# Shaping a minibinder against PBS lyase

Target, PBS lyase from Nitrospirota: MSRYDGDSILRCPFCDSPIEEPKEIMGRFGNTFNGGGCICGAAYVYDRSGHNMGDAYVDVLSLACDGDLDKAWSMTPDEDYEILELTYNTRSHKFGREAVSRGRPSPGFVFVRLKINKDD

Starting minibinder, 68 residues: SDKQILKLMFQYYLRQFKNNPDDEDILKKLAEILKSMDPKEADKVLKKFAKKLGIPEENVEKIKKAAQ

Co-folded model of the target and the binder:
Amino acid sequence: MSRYDGDSILRCPFCDSPIEEPKEIMGRFGNTFNGGGCICGAAYVYDRSGHNMGDAYVDVLSLACDGDLDKAWSMTPDEDYEILELTYNTRSHKFGREAVSRGRPSPGFVFVRLKINKDD
Amino acid sequence: SDKQILKLMFQYYLRQFKNNPDDEDILKKLAEILKSMDPKEADKVLKKFAKKLGIPEENVEKIKKAAQ
């Protein structure tokens, strides 16, 4: 898998543009997470274990809001931003349907895209 | 900042609970987060987000009971 070949097997679920493999990012709280961004403005975070999707949610909102968690908290999911949680098949490199149970965790991505028509 | 992280984590699990109200693991996580907050703040957060997400009163009571 290589970004410099111009190919990507990952595609943004909002705009279908290619996205790069998640890269390690140093969060504002000293934590690290794996994520990235799309040309359409979406941010994403990947949780390889599938056990920490709540943390992935916080991390992706932090990424989308440039670390401003007060802004993140002031927003309402599905109204002020689009959010999508997808499972990820590490062998086929395809997204699946959202995970619904923690009893069988799967690697997963959380995607967030802020709605453009907001003040700010 | 830690307060805002807890609120966001609560929001995530409450959204999951709306779709899976019989999931004991999600319920336990919600209860743990509320117990870690000041009681007045916990009540405000629960009421605010339950109204936002349209959580049935029956399920709100489940969360309150689990947090006791």
């Amino acid at each position: 898998m290589s970004r410099y070949d111009g190919d990507s097997i990952l595609r943004c679920p909002f705009c279908d543009s290619p996205i790069e493999e998640p890269k390690e990012i140093m969060g504002r709280f000293g934590n690290t997470f794996n994520g990235g961004g799309c040309i359409c403005g979406a941010a994403y975070v990947y949780d390889r274990s599938g056990h920490n999707m709540g943390d992935a949610y916080v991390d992706v909102l932090s990424l989308a809001c440039d670390g401003d968690l007060d802004k993140a908290w002031s927003m309402t999911p599905d109204e002020d931003y689009e959010i999508l949680e997808l499972t990820y098949n590490t062998r086929s490199h395809k997204f699946g349907r959202e995970a619904v149970s923690r009893g069988r965790p799967s690697p997963g991505f959380v995607f967030v895209r802020l709605k453009i028509n907001k003040d700010d | 900042s830690d307060k805002q992280i807890l609120k966001l984590m609560f929001q995530y699990y409450l959204r999951q609970f709306k779709n899976n109200p019989d999931d004991e693991d999600i319920l336990k996580k919600l209860a743990e987060i509320l117990k870690s907050m000041d009681p007045k703040e916990a009540d405000k957060v629960l009421k605010k987000f339950a109204k936002k997400l349209g959580i049935p009163e029956e399920n709100v009571e489940k969360i309150k009971k689990a947090a006791q």

The site is a largely helical surface of the target, where Tyr57, Val58, Leu69, Ala72 and Trp73 form a hydrophobic patch bordered by acidic residues. The binder's first helix, which includes positions 4 to 16, lies across it, while the third helix reaches target Trp73 and Thr76. Nothing here comes from an assay: all structures and effects on binding are a model's predictions.

Each variant is compared with the parent sequence, the best design up to that point.

## The hydrophobic patch

Problem: What do I5M and the third-helix substitution K48I do?

Solution: The variant is expected to bind about as well, and the parent sequence stays. Methionine covers target Phe29, Val58 and Leu69 just as isoleucine does, while binder position 48 gives up only a glancing touch on target Trp73.

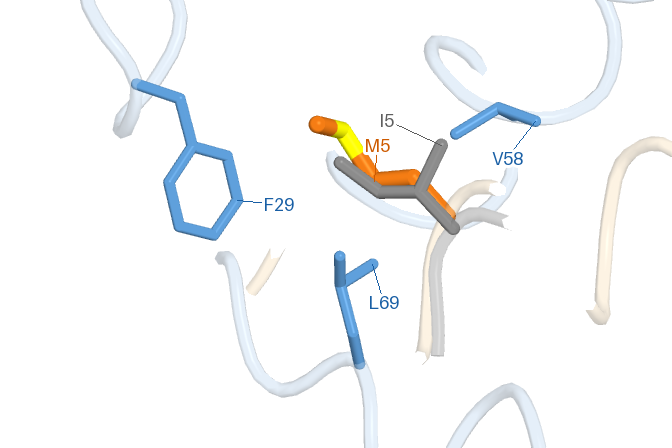
I5M beside target Phe29, Val58 and Leu69, with the old side chain gray, the new one orange and target residues blue. Only one of the repeated predictions is pictured each time, with dashes for its possible hydrogen bonds; the text counts only contacts that most of the models share.

Problem: How does Y12I fare with K52Y, on the third helix?

Solution: This is expected to be a much weaker binder and is dropped. In the parent sequence, Tyr12 rests against target Met53, Gly54 and Tyr57 and hydrogen-bonds to Glu85, while binder Lys52 meets target Thr76. Isoleucine cannot make that bond, a plausible cost, but the variant has no reliable pose to inspect.

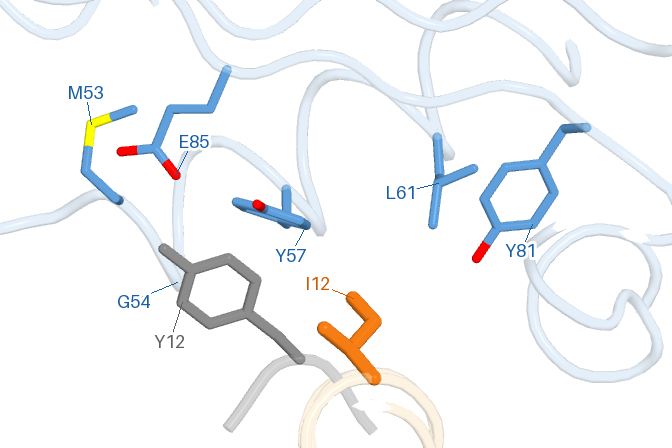
Y12I among target Met53, Gly54, Tyr57 and Glu85.

Problem: What follows from K7Y with Y12A?

Solution: A weaker binder is expected, so neither is kept. The substitutions replace a lysine lying on target Trp73 and remove the ring and hydroxyl of binder Tyr12. The variant's placement is uncertain, and their effects cannot be separated.

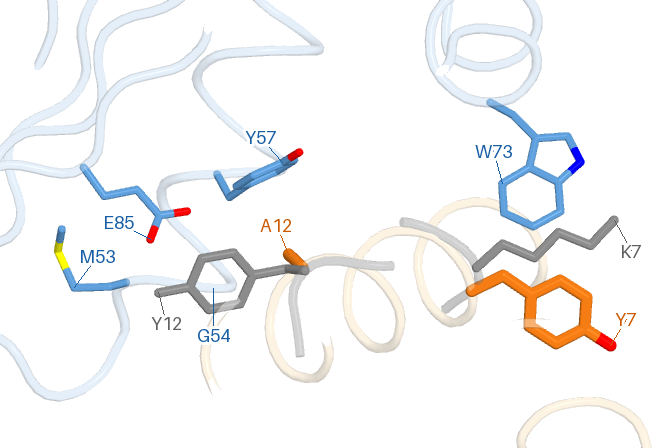
Y12A and K7Y with target Met53, Tyr57, Trp73 and Glu85.

Problem: What about L8A with the loop substitution D23L?

Solution: The pair is expected to make a much weaker binder and is discarded. Binder Leu8 nestles against target Val58, Ala72 and Trp73, whereas binder Asp23 only grazes target Ser101. Alanine probably leaves the patch underfilled, though no dependable pose confirms this.

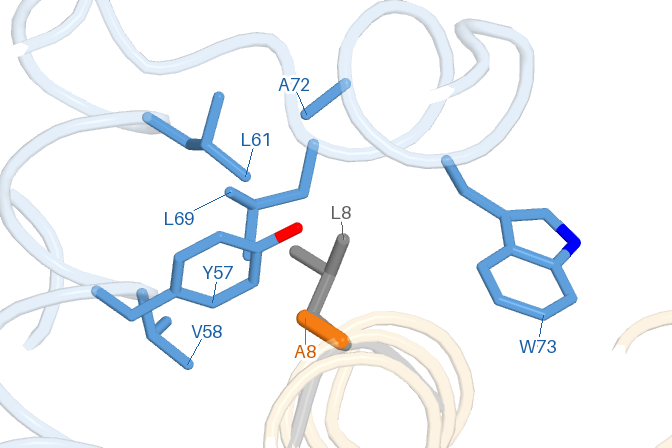
L8A, laid onto the earlier design's pose, near target Val58, Ala72 and Trp73.

## The acidic rim and nearby loops

Problem: What happens with I5R and K52R?

Solution: This variant is expected to be a stronger binder and becomes the parent sequence. Binder Arg5 lets go of target Leu69 but still covers Phe29 and Val58, adding salt bridges to Asp55 and Asp59. Binder Arg52 stays on target Thr76 and gains hydrogen bonds to the backbone of Trp73 and Met75. Arginine's nonpolar stem and charged tip seem to suit the patch's edge, though either substitution could account for the gain.

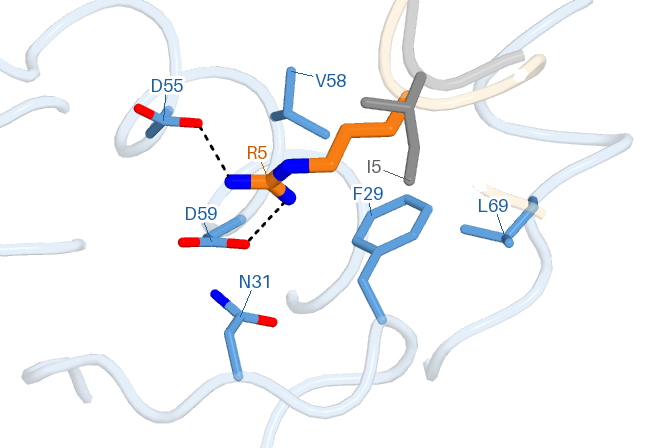
I5R with target Phe29, Asp55, Val58 and Asp59.

Problem: How do M9I and Y12Q compare?

Solution: They are expected to give a weaker binder and are left behind. Binder Ile9 keeps target Gly54 and Val58 but loses Asp55. Binder Gln12 retains only target Tyr57, suggesting that a polar tip cannot replace tyrosine's broad ring and reach to target Glu85.

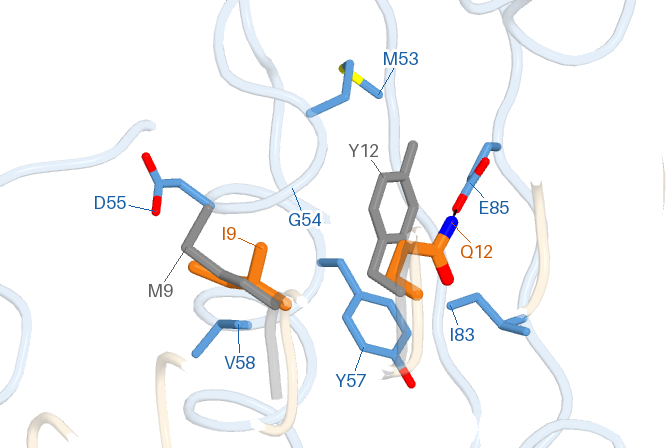
Y12Q and M9I near target Gly54, Asp55, Tyr57 and Glu85.

Problem: What comes of M9R with D23N?

Solution: A stronger binder is expected, and both carry forward. Binder Arg9 trades methionine's contact with target Val58 for a salt bridge to Asp55. That may outweigh two losses: the salt bridge that binder Asp23 makes to target Arg102 in the parent sequence, and binder Tyr12's packing against target Glu85.

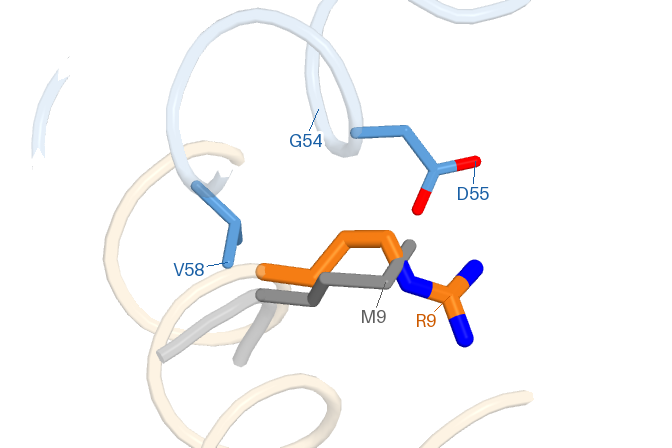
M9R beside target Gly54, Asp55 and Val58.

Problem: Where do Y13H and Q16K lead?

Solution: The result is expected to be a stronger binder and takes over as the parent sequence. Where glutamine only brushes target Glu85, binder Lys16 forms a salt bridge, a plausible but unisolated source of the gain. Binder positions 13 and 4 lose target Gly54 and Leu69 respectively, while binder Ile26 picks up target Ser101.

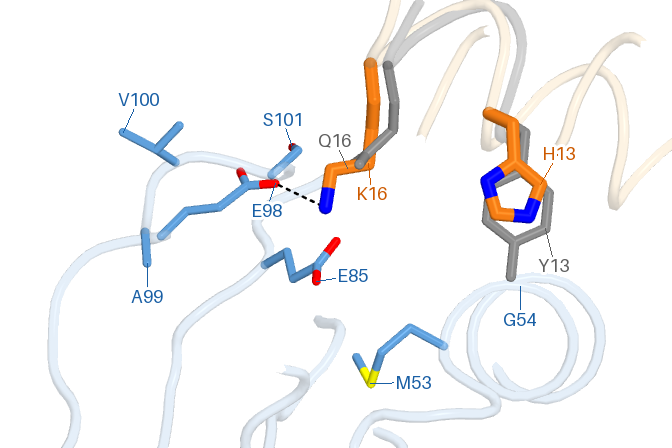
Q16K and Y13H with target Gly54, Glu85 and Ser101.

Problem: What is the effect of R52Y with D25Q, on the second helix?

Solution: Expected to be a weaker binder, this variant is set aside. Binder Tyr52 keeps target Thr76 but swaps arginine's backbone hydrogen bonds at Trp73 and Met75 for bonding at Pro77. Binder position 25 loses a faint touch on target Arg102. Although binder Arg9 gains target Val58, the binder's Ile26, Lys48 and Leu53 all lose packing, suggesting a looser edge.

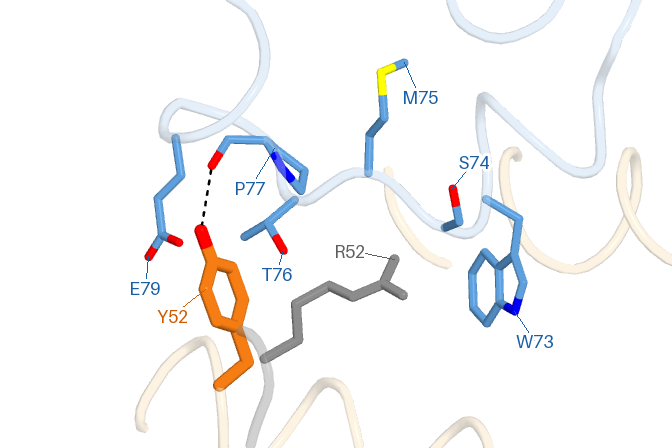
R52Y alongside target Trp73, Met75, Thr76 and Pro77.

## Along the face of the first helix

Problem: How does the design respond to Q11F and Y12E?

Solution: It is expected to be a much weaker binder, so the parent sequence stands. Phenylalanine cannot reproduce binder Gln11's hydrogen bond to target Tyr57, and binder Glu12 would bring negative charge toward target Glu85. Both explanations are tentative, since the variant cannot be placed with confidence.

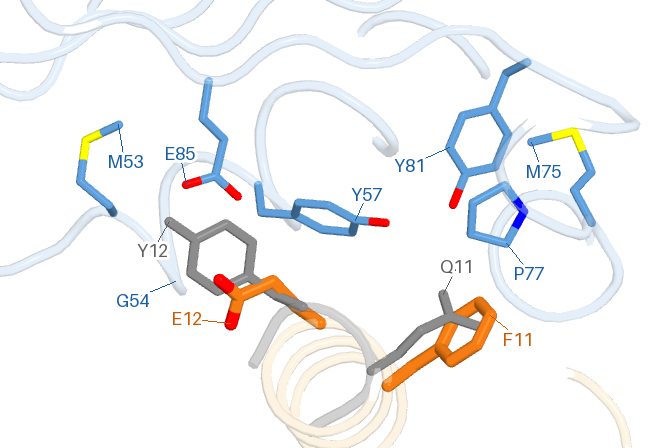
Y12E and Q11F near target Tyr57, Pro77 and Glu85.

Problem: What does Q4L do alone?

Solution: It is expected to make a stronger binder and is kept. Glutamine's hydrogen bond to target Asp70 gives way to leucine lying against target Leu69, Asp70 and Trp73. Broader nonpolar coverage appears to be worth more than that bond, even as binder Ile26 leaves target Ser101.

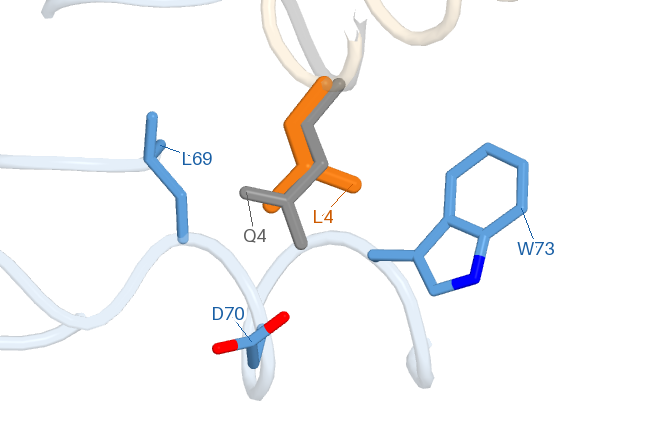
Q4L beside target Leu69, Asp70 and Trp73.

Problem: What if R5K accompanies L8W?

Solution: A much weaker binder is expected, and neither is adopted. Binder Lys5 touches target Phe29 and Val58 but lacks arginine's salt bridges to Asp55 and Asp59. Binder Trp8 adds target Phe29 and Leu61 to leucine's contacts. The missing bridges, the bulky ring or both may be responsible.

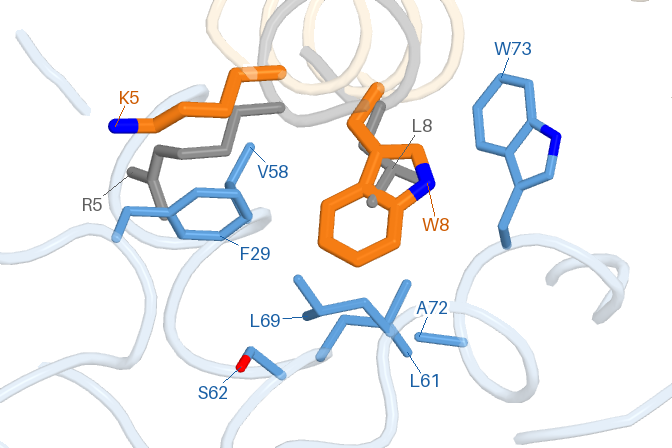
L8W and R5K among target Phe29, Val58, Leu61 and Trp73.

Problem: How does R9E fare with F49S, on the third helix?

Solution: The variant is expected to be a stronger binder and becomes the parent sequence. The contacts do not readily explain this: binder Glu9 replaces a salt bridge with like charge near target Asp55, and binder Ser49 scarcely reaches target Trp73, which phenylalanine covers. Elsewhere, binder Gln11 gains target Trp73, and target Pro77 meets binder Arg52 instead of Arg15.

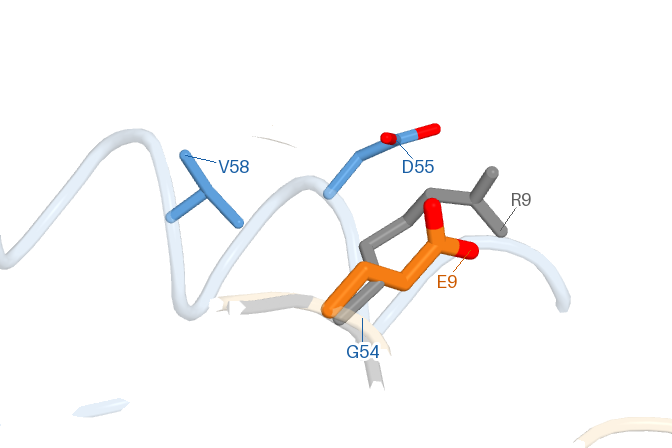
R9E next to target Gly54, Asp55 and Val58.

Problem: What does E9G change?

Solution: Binding is expected to be about the same, and the parent sequence keeps Glu9. Glycine removes the like charge near target Asp55 and only skims Val58. Perhaps the repulsion is mild, or glycine's poor fit in a helix offsets the relief.

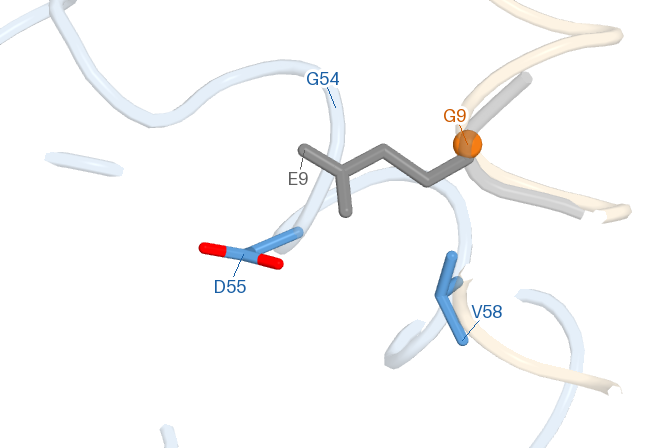
E9G next to target Gly54, Asp55 and Val58.

## The centre of the interface

Problem: What results from L8F and K16L?

Solution: This is expected to be a much weaker binder and is not kept. Binder Phe8 adds target Tyr57 and Leu61 to leucine's contacts, while binder Leu16 exchanges the salt bridge to target Glu85 for contact with Ser101. Binder Arg52 and Leu53 also slip off target Pro77. Lost charge pairing or crowding by the ring could explain the drop.

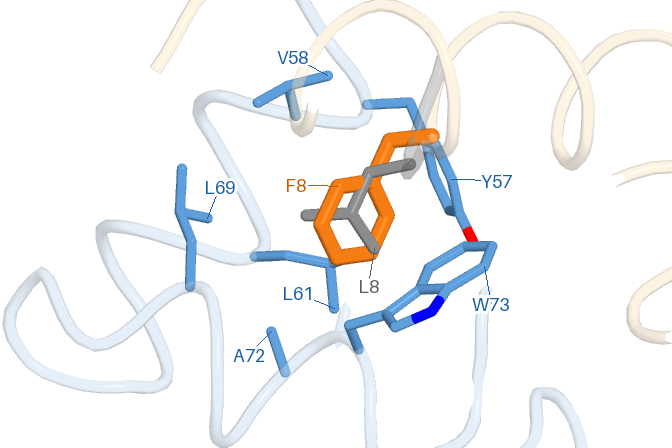
L8F among target Tyr57, Val58, Leu61 and Trp73.

Problem: How do L8K and Y12M perform?

Solution: Together they are expected to give a much weaker binder, leaving the parent sequence unchanged. No trustworthy pose emerges. Lysine would put charge where leucine meets target Val58, Leu69, Ala72 and Trp73, and methionine lacks tyrosine's hydroxyl for target Glu85.

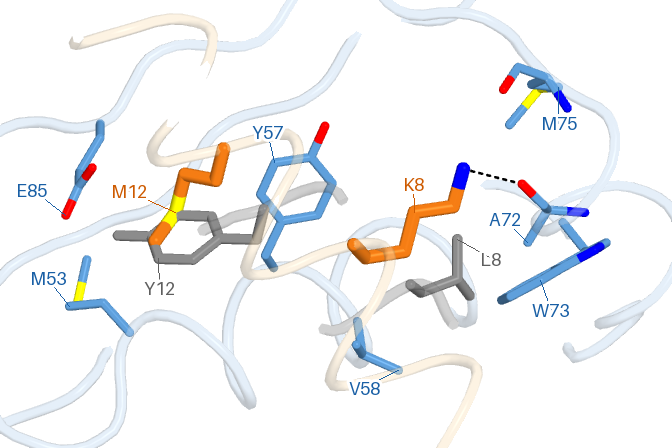
L8K and Y12M with target Tyr57, Val58, Trp73 and Glu85.

Problem: What happens with L8G and Y12F?

Solution: A much weaker binder is expected, and the variant is dropped. It adopts a different pose, with binder Gly8 hardly touching the patch. Binder Phe12 leaves tyrosine's partners, including target Glu85, for target Phe29, Val58 and Trp73, possibly filling space vacated by leucine.

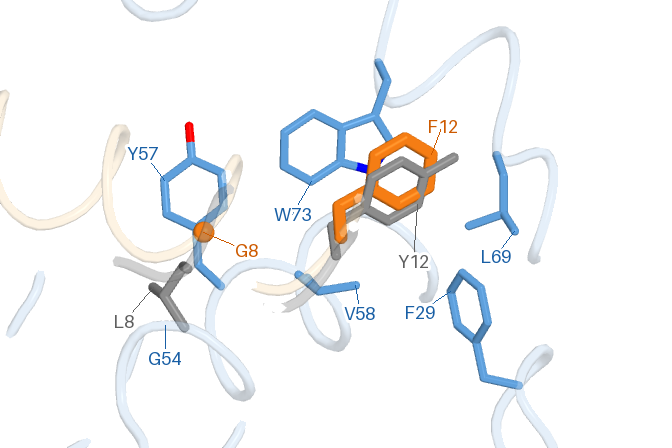
Y12F and L8G, with the old binder laid onto the new pose, near target Phe29, Val58 and Trp73.

## The whole interface

The best design is the variant that introduces R9E and F49S, and it is expected to be a much stronger binder than the start. It carries Q4L, I5R, M9E, Y13H, Q16K, D23N, F49S and K52R, and its interface is predicted with confidence.

Final sequence: SDKLRLKLEFQYHLRKFKNNPDNEDILKKLAEILKSMDPKEADKVLKKSAKRLGIPEENVEKIKKAAQ

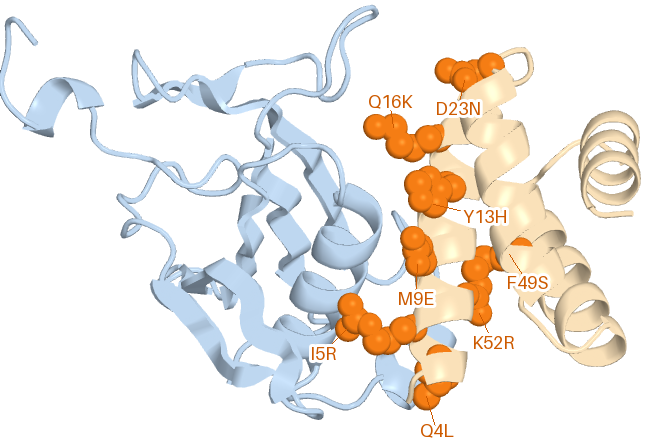
The final complex, with the target pale blue, the binder pale orange and side chains that differ from the start as orange spheres.

The predictions favor a first helix centred on binder Leu8, a medium-sized hydrophobic residue for the patch, and Tyr12, whose ring meets target Tyr57 and whose hydroxyl can bond to target Glu85. Every variant replacing either is expected to bind more weakly, although each carries a second substitution. Leucine at binder position 4 extends the nonpolar face and is the only gain traced to a single substitution.

Around that centre, the predictions favor polar partners: binder Arg5 for target Asp55 and Asp59, binder Lys16 for target Glu85, and binder Arg52 for the target backbone at Trp73 and Met75. The binder's original Gln11 and Arg15 still pair with target Tyr57 and Asp78. Positive charge is not needed everywhere, since binder position 9 accepts glutamate or glycine. The changes the predictions discourage are shrinking, enlarging or charging binder position 8, replacing Tyr12, and giving up the polar links at positions 5, 11, 16 and 52.